The target is a bacterial DM2 domain-containing protein, possibly just one domain of it: MAKKSTTSTTRKPNAALMKPVQPDEALAKIVGSTPLPRGELTKKLWDYIKKHKLQDETKKTNINADENLKVVFGGKKQVTMFEMTKLVSGHVK

The starting binder is a 120-residue nanobody: QLQLVESGGGLVQPGGSLRLSCEASGFTVDDYPMAWYRQAPGKQRELVAFIFIGDHTIYADSVKGRFTISRDNAKNTVYLQMNSLRPEDTAIYYCAKGSSLDEDPDGIYWGKGTPVTVSS

A model of the two together, with the target as the first chain:
């Protein structure tokens, strides 16, 4: 790609990140079934994790799965932050 | 070709500040989860700060309130502002890129690291 204007012009955020995504049935149990932007999805996911105390007590950057998140995590009982973001992304349209 | 180039590390006295930069090539930082990790001698690499797609941030308890992760999409750069530095913050700091929806690897891409030494 040709160089974008970067000297005196601020580049706008990628508009695709503002586009609502559709949670599938499994993810909807955590974030609801209404289409929502990825930032909103991430916020709702974290609200759920905090509410259900799913951060690991020893390694607080790891997330433990409850019954609902276990489906989203593909059966895994514990995932890292990067792992969680990848697994959740597989449950939106 | 993907690249992450960290800079801004160095020697600083306790209580001082540093700002680390991670300039990305080959992808747009706004489209991916990004993080800073650190590794002190003889210890495992540990998460310091994480920024999700959509800009929600998470910090290790040991740095919360002192460090701030951010990104500047116009410069395609992720920052770590480190304030009130302590000797325990001494480590090599690594920028890391996670996967997006369209990518399959197991797949954290690591920068080369920038050393930070906090010493009297």
């Amino acid at each position: 790609m040709a160089k974008k204007s970067t000297t005196s012009t601020t580049r706008k955020p990628n508009a695709a990140l503002m586009k609502p995504v559709q949670p599938d049935e499994a993810l909807a149990k955590i974030v609801g079934s209404t289409p929502l932007p990825r930032g909103e999805l991430t916020k709702k996911l974290w609200d759920y994790i905090k509410k259900h105390k799913l951060q690991d007590e020893t390694k607080k950057t790891n997330i433990n799965a409850d019954e609902n998140l276990k489906v989203v995590f593909g059966g895994k009982k514990q995932v890292t932050m990067f792992e969680m973001t990848k697994l959740v992304s597989g449950h939106v349209k | 070709q993907l690249q992450l180039v960290e800079s801004g590390g160095g020697l600083v006295q306790p209580g001082g500040s540093l700002r680390l930069s991670c300039e990305a090539s080959g992808f747009t930082v706004d489209d991916y989860p990004m993080a800073w990790y650190r590794q002190a001698p003889g210890k495992q690499r540990e998460l310091v700060a994480f920024i999700f797609i959509g800009d929600h941030t998470i910090y290790a308890d040991s740095v919360k309130g002192r460090f701030t992760i951010s990104r500047d999409n116009a410069k395609n750069t992720v920052y770590l502002q480190m304030n009130s530095l302590r000797p325990e913050d001494t480590a090599i700091y690594y920028c890391a890129k996670g996967s997006s929806l369209d990518e399959d690897p197991d797949g954290i891409y690591w920068g080369k690291g920038t050393p930070v030494t906090v010493s009297s």

The site is mostly helical, with target Thr42 and Trp46 on one stretch and Met81, Phe82, Met84 and Thr85 on another. The nanobody's CDR2 spans both, while its Pro33, Ala35, Tyr37, Phe50, Ala96 and Ile108 gather around target Phe82. Numbering runs sequentially along each chain, not by an antibody scheme.

All structures and binding outcomes here are computed predictions, and none comes from an experiment. Each step mutates the reference, meaning the best binder so far.

Step 1 changes Phe50 to Met and Leu101 to Ile, and the model finds the variant less likely to bind than the starting design. Phe50 lies against target Met81, Phe82 and Thr85, and Leu101, in CDR3, against target Arg38, Ser89 and Val92. The variant has no reliable pose, and either change of shape could be responsible.

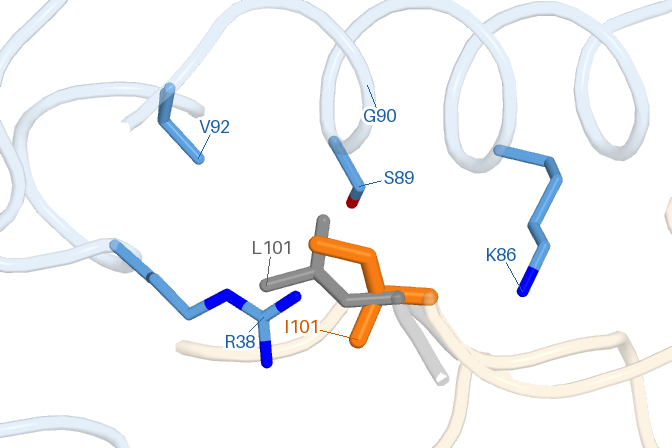
Leu101 to Ile, with the old side chain gray, the new one orange, and target Arg38, Lys86, Ser89 and Val92 blue. Each close-up shows one of several predicted models, with close polar atoms joined by dashes; some don't hold up in repeat predictions, and the text doesn't count them.

Step 2, His56 to Asn with Ala96 to Trp, also lowers the predicted chance of binding. His56 rests on target Trp46, and Ala96 on target Phe82. An indole may not fit where a methyl sits, but the variant's placement is too uncertain to tell.

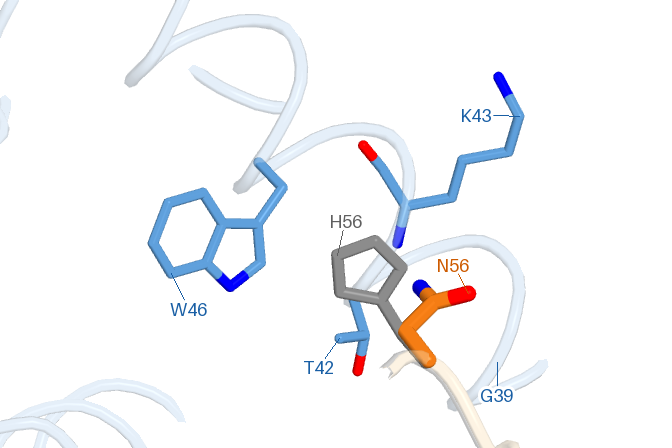
His56 to Asn, laid onto the earlier pose, near target Thr42, Lys43 and Trp46.

In step 3, Phe52 to Leu and Ile53 to Trp make binding less likely, by the model. Phe52 reaches target Thr42, Trp46, Met81, Met84 and Thr85. Ile53 meets target Leu17 and Arg38, and its backbone hydrogen-bonds to Thr42. Shrinking one neighbour while enlarging the other plausibly spoils CDR2's fit, though no dependable pose emerges.

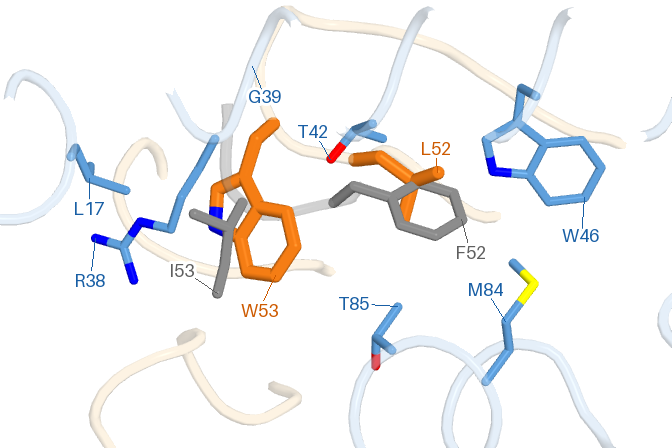
Phe52 to Leu and Ile53 to Trp, with target Leu17, Arg38, Thr42, Trp46 and Met84.

Step 4 combines His56 to Phe, Ser100 to Asp and Asp106 to Ala, giving a design the model rates more likely to bind. Phe56 keeps the histidine's contact with target Trp46 and adds Thr42 and Lys43, whose methyl and methylene groups suit a nonpolar ring. In CDR3, position 100 goes from grazing target Ser89 to a backbone hydrogen bond with Lys86, and position 106 from grazing target Lys86 to resting on Glu83.

The pose shifts, taking Phe52 off target Trp46 and Met81, and Leu101 off target Arg38. No mutation can be credited alone, and all three enter the new reference.

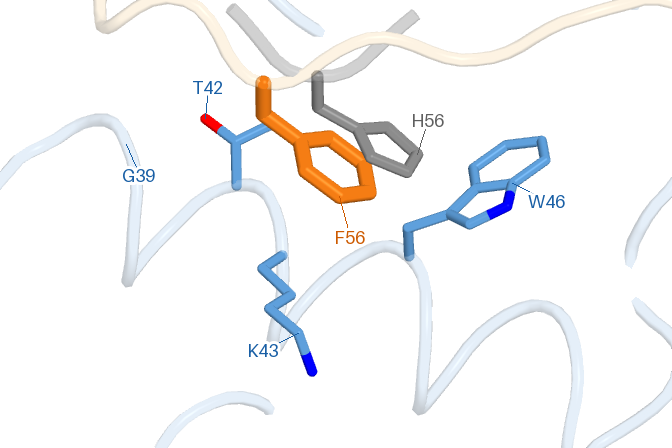
His56 to Phe beside target Gly39, Thr42, Lys43 and Trp46.

Step 5 takes Phe56 to Gln and Leu101 to Asp, and the modelled likelihood of binding falls. Gln56 holds target Lys43 but loses Thr42 and Trp46, whereas Asp101 keeps the leucine's backbone hydrogen bond to target Lys86. That points to the missing ring as the likelier cause.

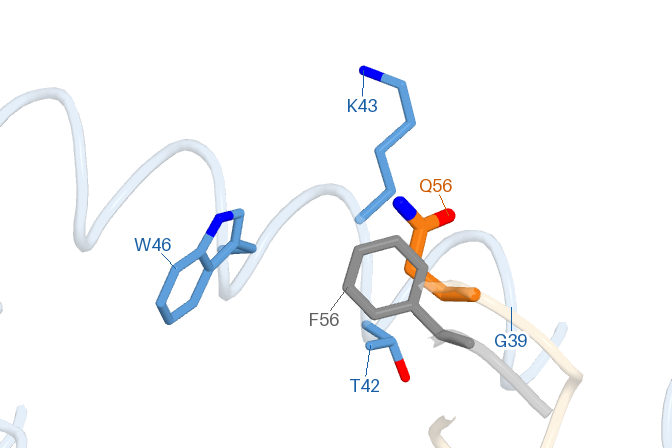
Phe56 to Gln, with target Thr42, Lys43 and Trp46.

With Phe50 to Pro alone, step 6 is far less likely to bind, by the model. The ring that covers target Met81 and Phe82 is gone, and the binder cannot be placed with confidence. Proline also lacks a backbone NH and may distort the strand.

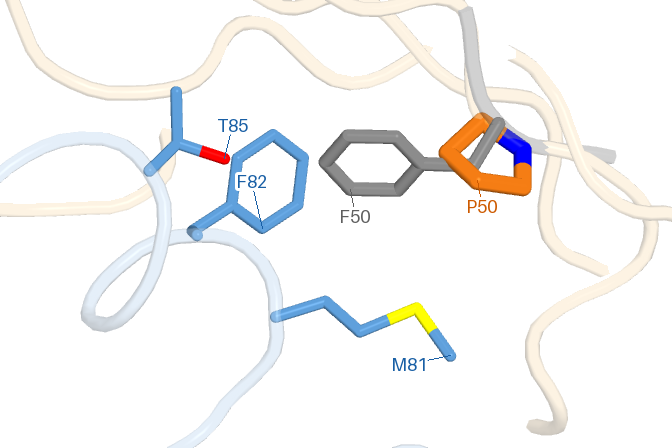
Phe50 to Pro, laid onto the earlier pose, facing target Met81, Phe82 and Thr85.

Step 7 pairs Ile53 to Glu with Asp100 to Glu, and the predicted chance of binding drops sharply. In the reference, Ile53 only brushes target Leu17, Arg38, Gly39 and Thr42, and Asp100 bonds to target Lys86 through its backbone. A charge beside that leucine may be costly, but there is no trustworthy pose to check.

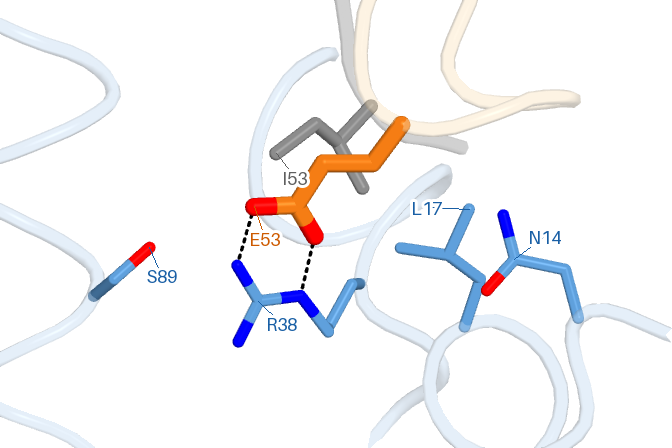
Ile53 to Glu among target Asn14, Leu17, Arg38 and Ser89.

Phe52 to Met and Asp100 to Ser, in step 8, leave binding much less likely in the model. Phe52 sits on target Thr42 and Met84, where a flexible chain may replace a flat ring poorly. Serine could in principle keep the backbone bond to target Lys86, but the variant's pose is unresolved.

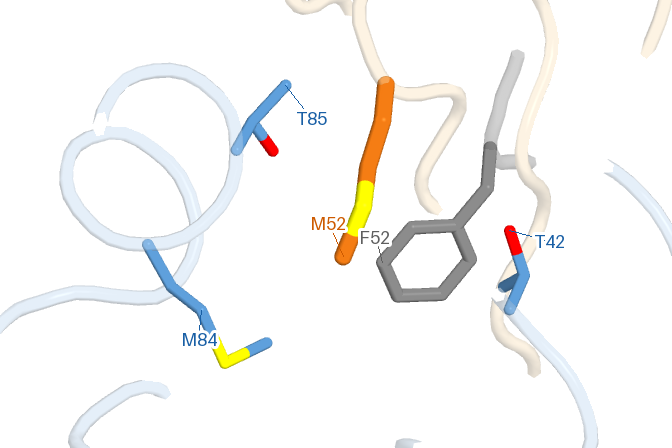
Phe52 to Met, with target Thr42, Met84 and Thr85.

Step 9 changes only Ile53 to Leu, which the model judges less likely to bind. Moving the side chain's branch point is enough to leave the pose uncertain. The isoleucine's light contacts around target Leu17 and Arg38 do not readily explain such sensitivity.

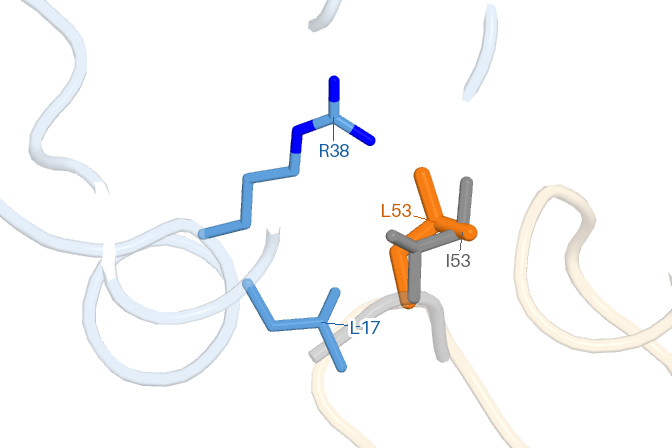
Ile53 to Leu next to target Leu17 and Arg38.

Step 10, Phe56 to Glu, reduces the computed likelihood of binding. Glutamate might pair with target Lys43, yet no convincing pose forms. As with glutamine, the inference is that a polar chain cannot replace a ring lying across target Thr42 and Trp46.

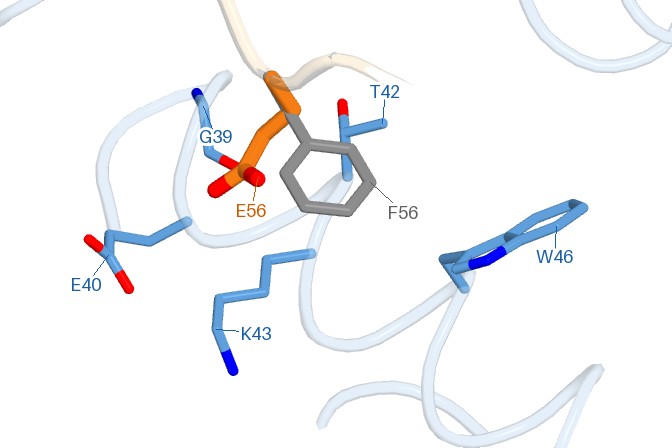
Phe56 to Glu, laid onto the earlier pose, with target Glu40, Thr42, Lys43 and Trp46.

Step 11, Gly98 to Asp, is about as likely to bind as the reference, by the model. Where glycine skims target Phe82, aspartate contacts both Phe82 and Lys86 and forms a salt bridge with the lysine. Binder Ile53 settles onto target Arg38, and binder Pro105 gains a backbone hydrogen bond to Lys86 as Asp100 loses its own. These exchanges may cancel, and the mutation is not kept.

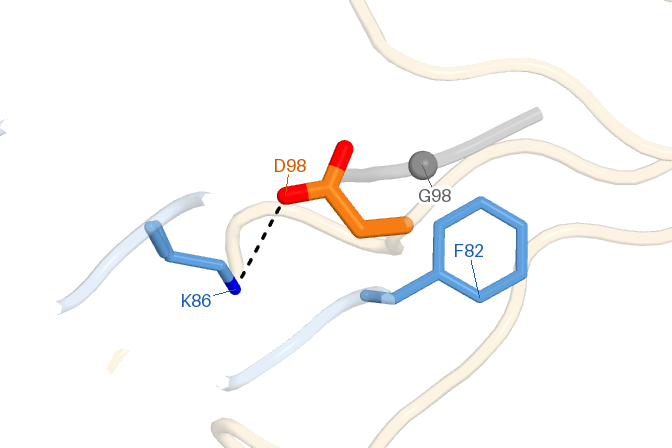
Gly98 to Asp, with target Phe82 and Lys86.

In step 12, Phe50 to Gln comes with Lys97 to Leu, and binding is predicted to be far less likely. No firm pose results. Binder Lys97 hardly reaches target Phe82, so suspicion falls on putting a polar amide against target Met81 and Phe82, though Leu97 could disturb CDR3.

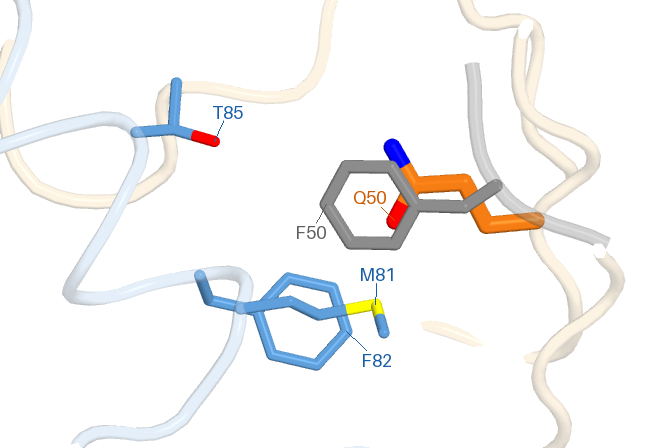
Phe50 to Gln opposite target Met81, Phe82 and Thr85.

Step 13 turns Leu101 to Trp, making binding far less likely by the model. The leucine's contact is a backbone hydrogen bond to target Lys86. Perhaps the loop cannot hold that geometry while housing an indole, but the variant has no credible placement.

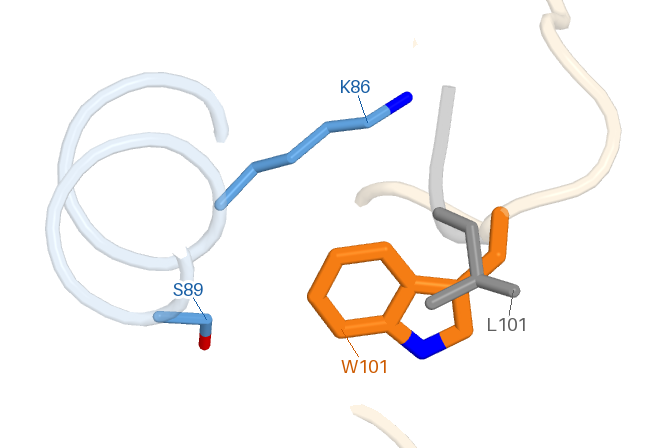
Leu101 to Trp, laid onto the earlier pose, near target Lys86 and Ser89.

Step 14 brings together Phe50 to Asn, Phe56 to Tyr and Ser99 to Lys, and the modelled chance of binding falls steeply. The changes remove the ring from target Met81 and Phe82, add a hydroxyl near target Trp46, and put a positive charge near target Lys86. The pose is uncertain, and any of them could contribute.

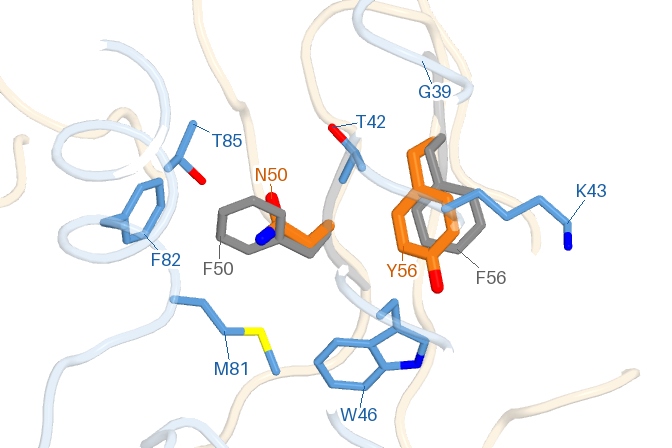
Phe56 to Tyr and Phe50 to Asn, laid onto the earlier pose, with target Lys43, Trp46, Met81 and Phe82.

Step 15 changes Leu101 to Asp and Ala106 to Ser, and the model finds the result far more likely to bind. Both positions actually loosen their contacts: Asp101 gives up the backbone bond and just grazes target Lys86, while Ser106 only skims target Thr80 and Glu83. The gain appears next door, where binder Asp102 forms a salt bridge with Lys86.

A more polar loop may present its carboxylates better to that lysine. Asp101 also appeared in step 5, so either Gln56 masked its benefit or Ser106 matters here. Both mutations join the reference.

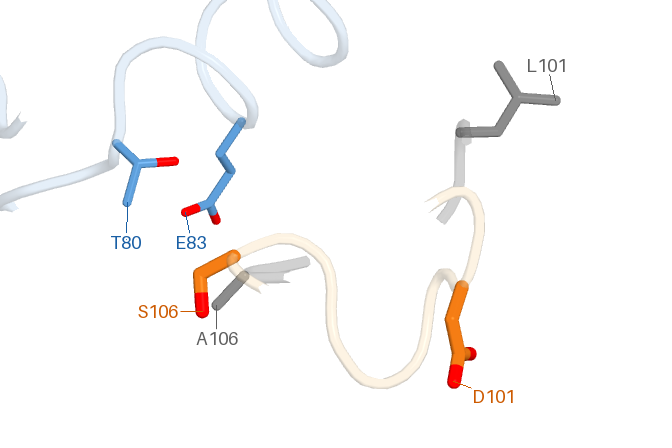
Leu101 to Asp and Ala106 to Ser, with the old binder laid onto the new pose, near target Thr80 and Glu83.

Step 16, Asp31 to Leu with Ile58 to Met, is much less likely to bind in the prediction. Position 31, in CDR1, trades a faint touch on target Asn14 for contact with Leu17, and Met58 keeps the isoleucine's partners, target Trp46 and Met81. The pose shifts: binder Phe52 regains Trp46, binder Ile53 leaves target Thr85 and makes a backbone hydrogen bond to Thr42, and binder Asp61 forms a salt bridge with target Lys60. These mostly added contacts do not explain the loss.

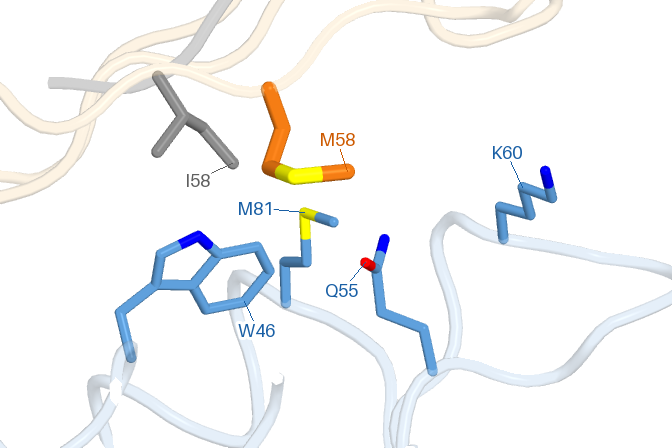
Ile58 to Met, with target Trp46, Gln55, Lys60 and Met81.

Step 17 makes Asp31 to Ser, Phe52 to Met and Ile58 to Val, and the computed odds of binding are far lower. Ser31 has no steady partner. Met52 keeps target Thr42 but loses Met81 and Met84, and Val58 keeps target Trp46 but also loses Met81. As the pose shifts, target Thr85 passes from binder Ile53 to Phe50. Thinner cover over the target's methionines is a plausible cause.

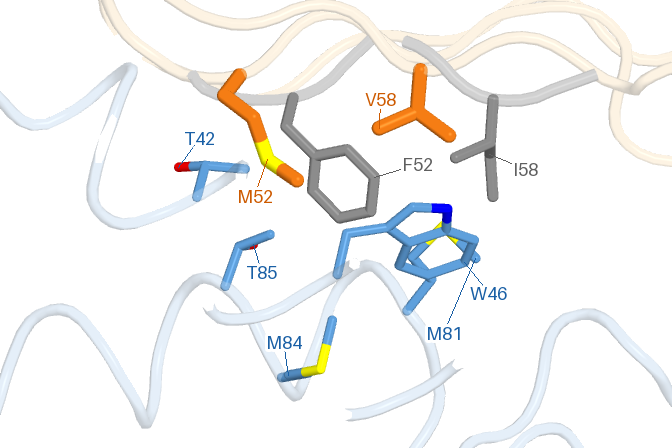
Phe52 to Met and Ile58 to Val, with target Thr42, Trp46, Met81 and Met84.

After Phe50 to Ile and Ile53 to Leu in step 18, the model considers binding far less likely. Ile50 still meets target Met81 and Phe82, but Leu53 retains only target Leu17, losing Arg38 and Thr85. Binder Phe52 swaps target Met84 for Trp46. Leu53 was unfavourable alone in step 9, so it probably bears part of the cost.

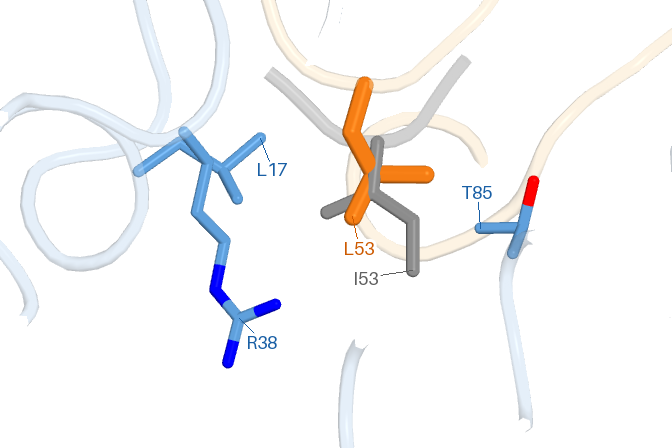
Ile53 to Leu beside target Leu17, Arg38 and Thr85.

Step 19 changes Pro33 to Ala in CDR1, and the design is more likely to bind, by the model. Alanine touches target Phe82 and Thr85 just as proline does, so the contacts offer no explanation, although a freer backbone might help. The mutation is kept.

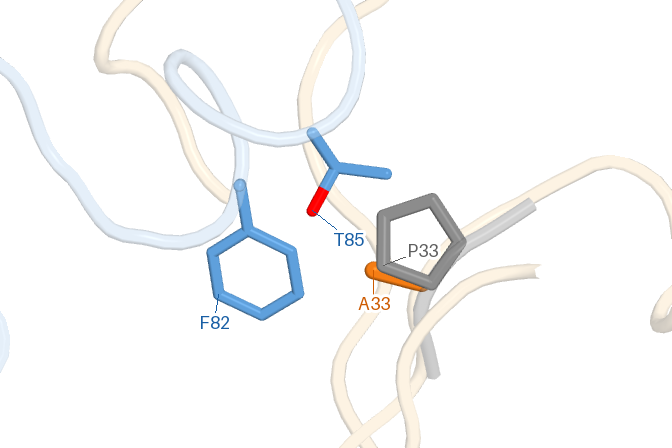
Pro33 to Ala against target Phe82 and Thr85.

That design is the best of the run, predicted to be far more likely to bind than the start, with a confidently modelled interface. It carries Pro33 to Ala, His56 to Phe, Ser100 to Asp, Leu101 to Asp and Asp106 to Ser.

Its sequence is: QLQLVESGGGLVQPGGSLRLSCEASGFTVDDYAMAWYRQAPGKQRELVAFIFIGDFTIYADSVKGRFTISRDNAKNTVYLQMNSLRPEDTAIYYCAKGSDDDEDPSGIYWGKGTPVTVSS

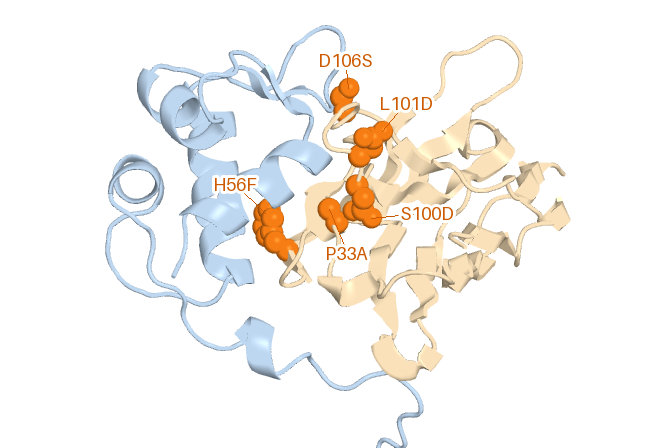
The final complex, with the target pale blue, the binder pale orange, and side chains that differ from the start as orange spheres.

For this target, the predictions favor a close-fitting hydrophobic face. Binder Ala33, Ala35, Tyr37, Phe50 and Ile108 enclose target Phe82, with alanine preferred to proline at 33. In CDR2 they favor phenylalanine at 50 over target Met81 and Phe82, at 52 over Thr42 and Met84, and at 56 over Thr42, Lys43 and Trp46. Isoleucine suits position 53, against target Leu17, Arg38 and Thr85, and position 58, against target Trp46 and Met81, though the evidence at 52 and 58 comes only from combined mutations.

Near target Lys86, the predictions favor a polar CDR3 with aspartates at 100 to 102. They disfavor proline or polar replacements for the CDR2 rings, tryptophan at 101, and even leucine for isoleucine at 53, and they do not reliably reward added contacts or salt bridges.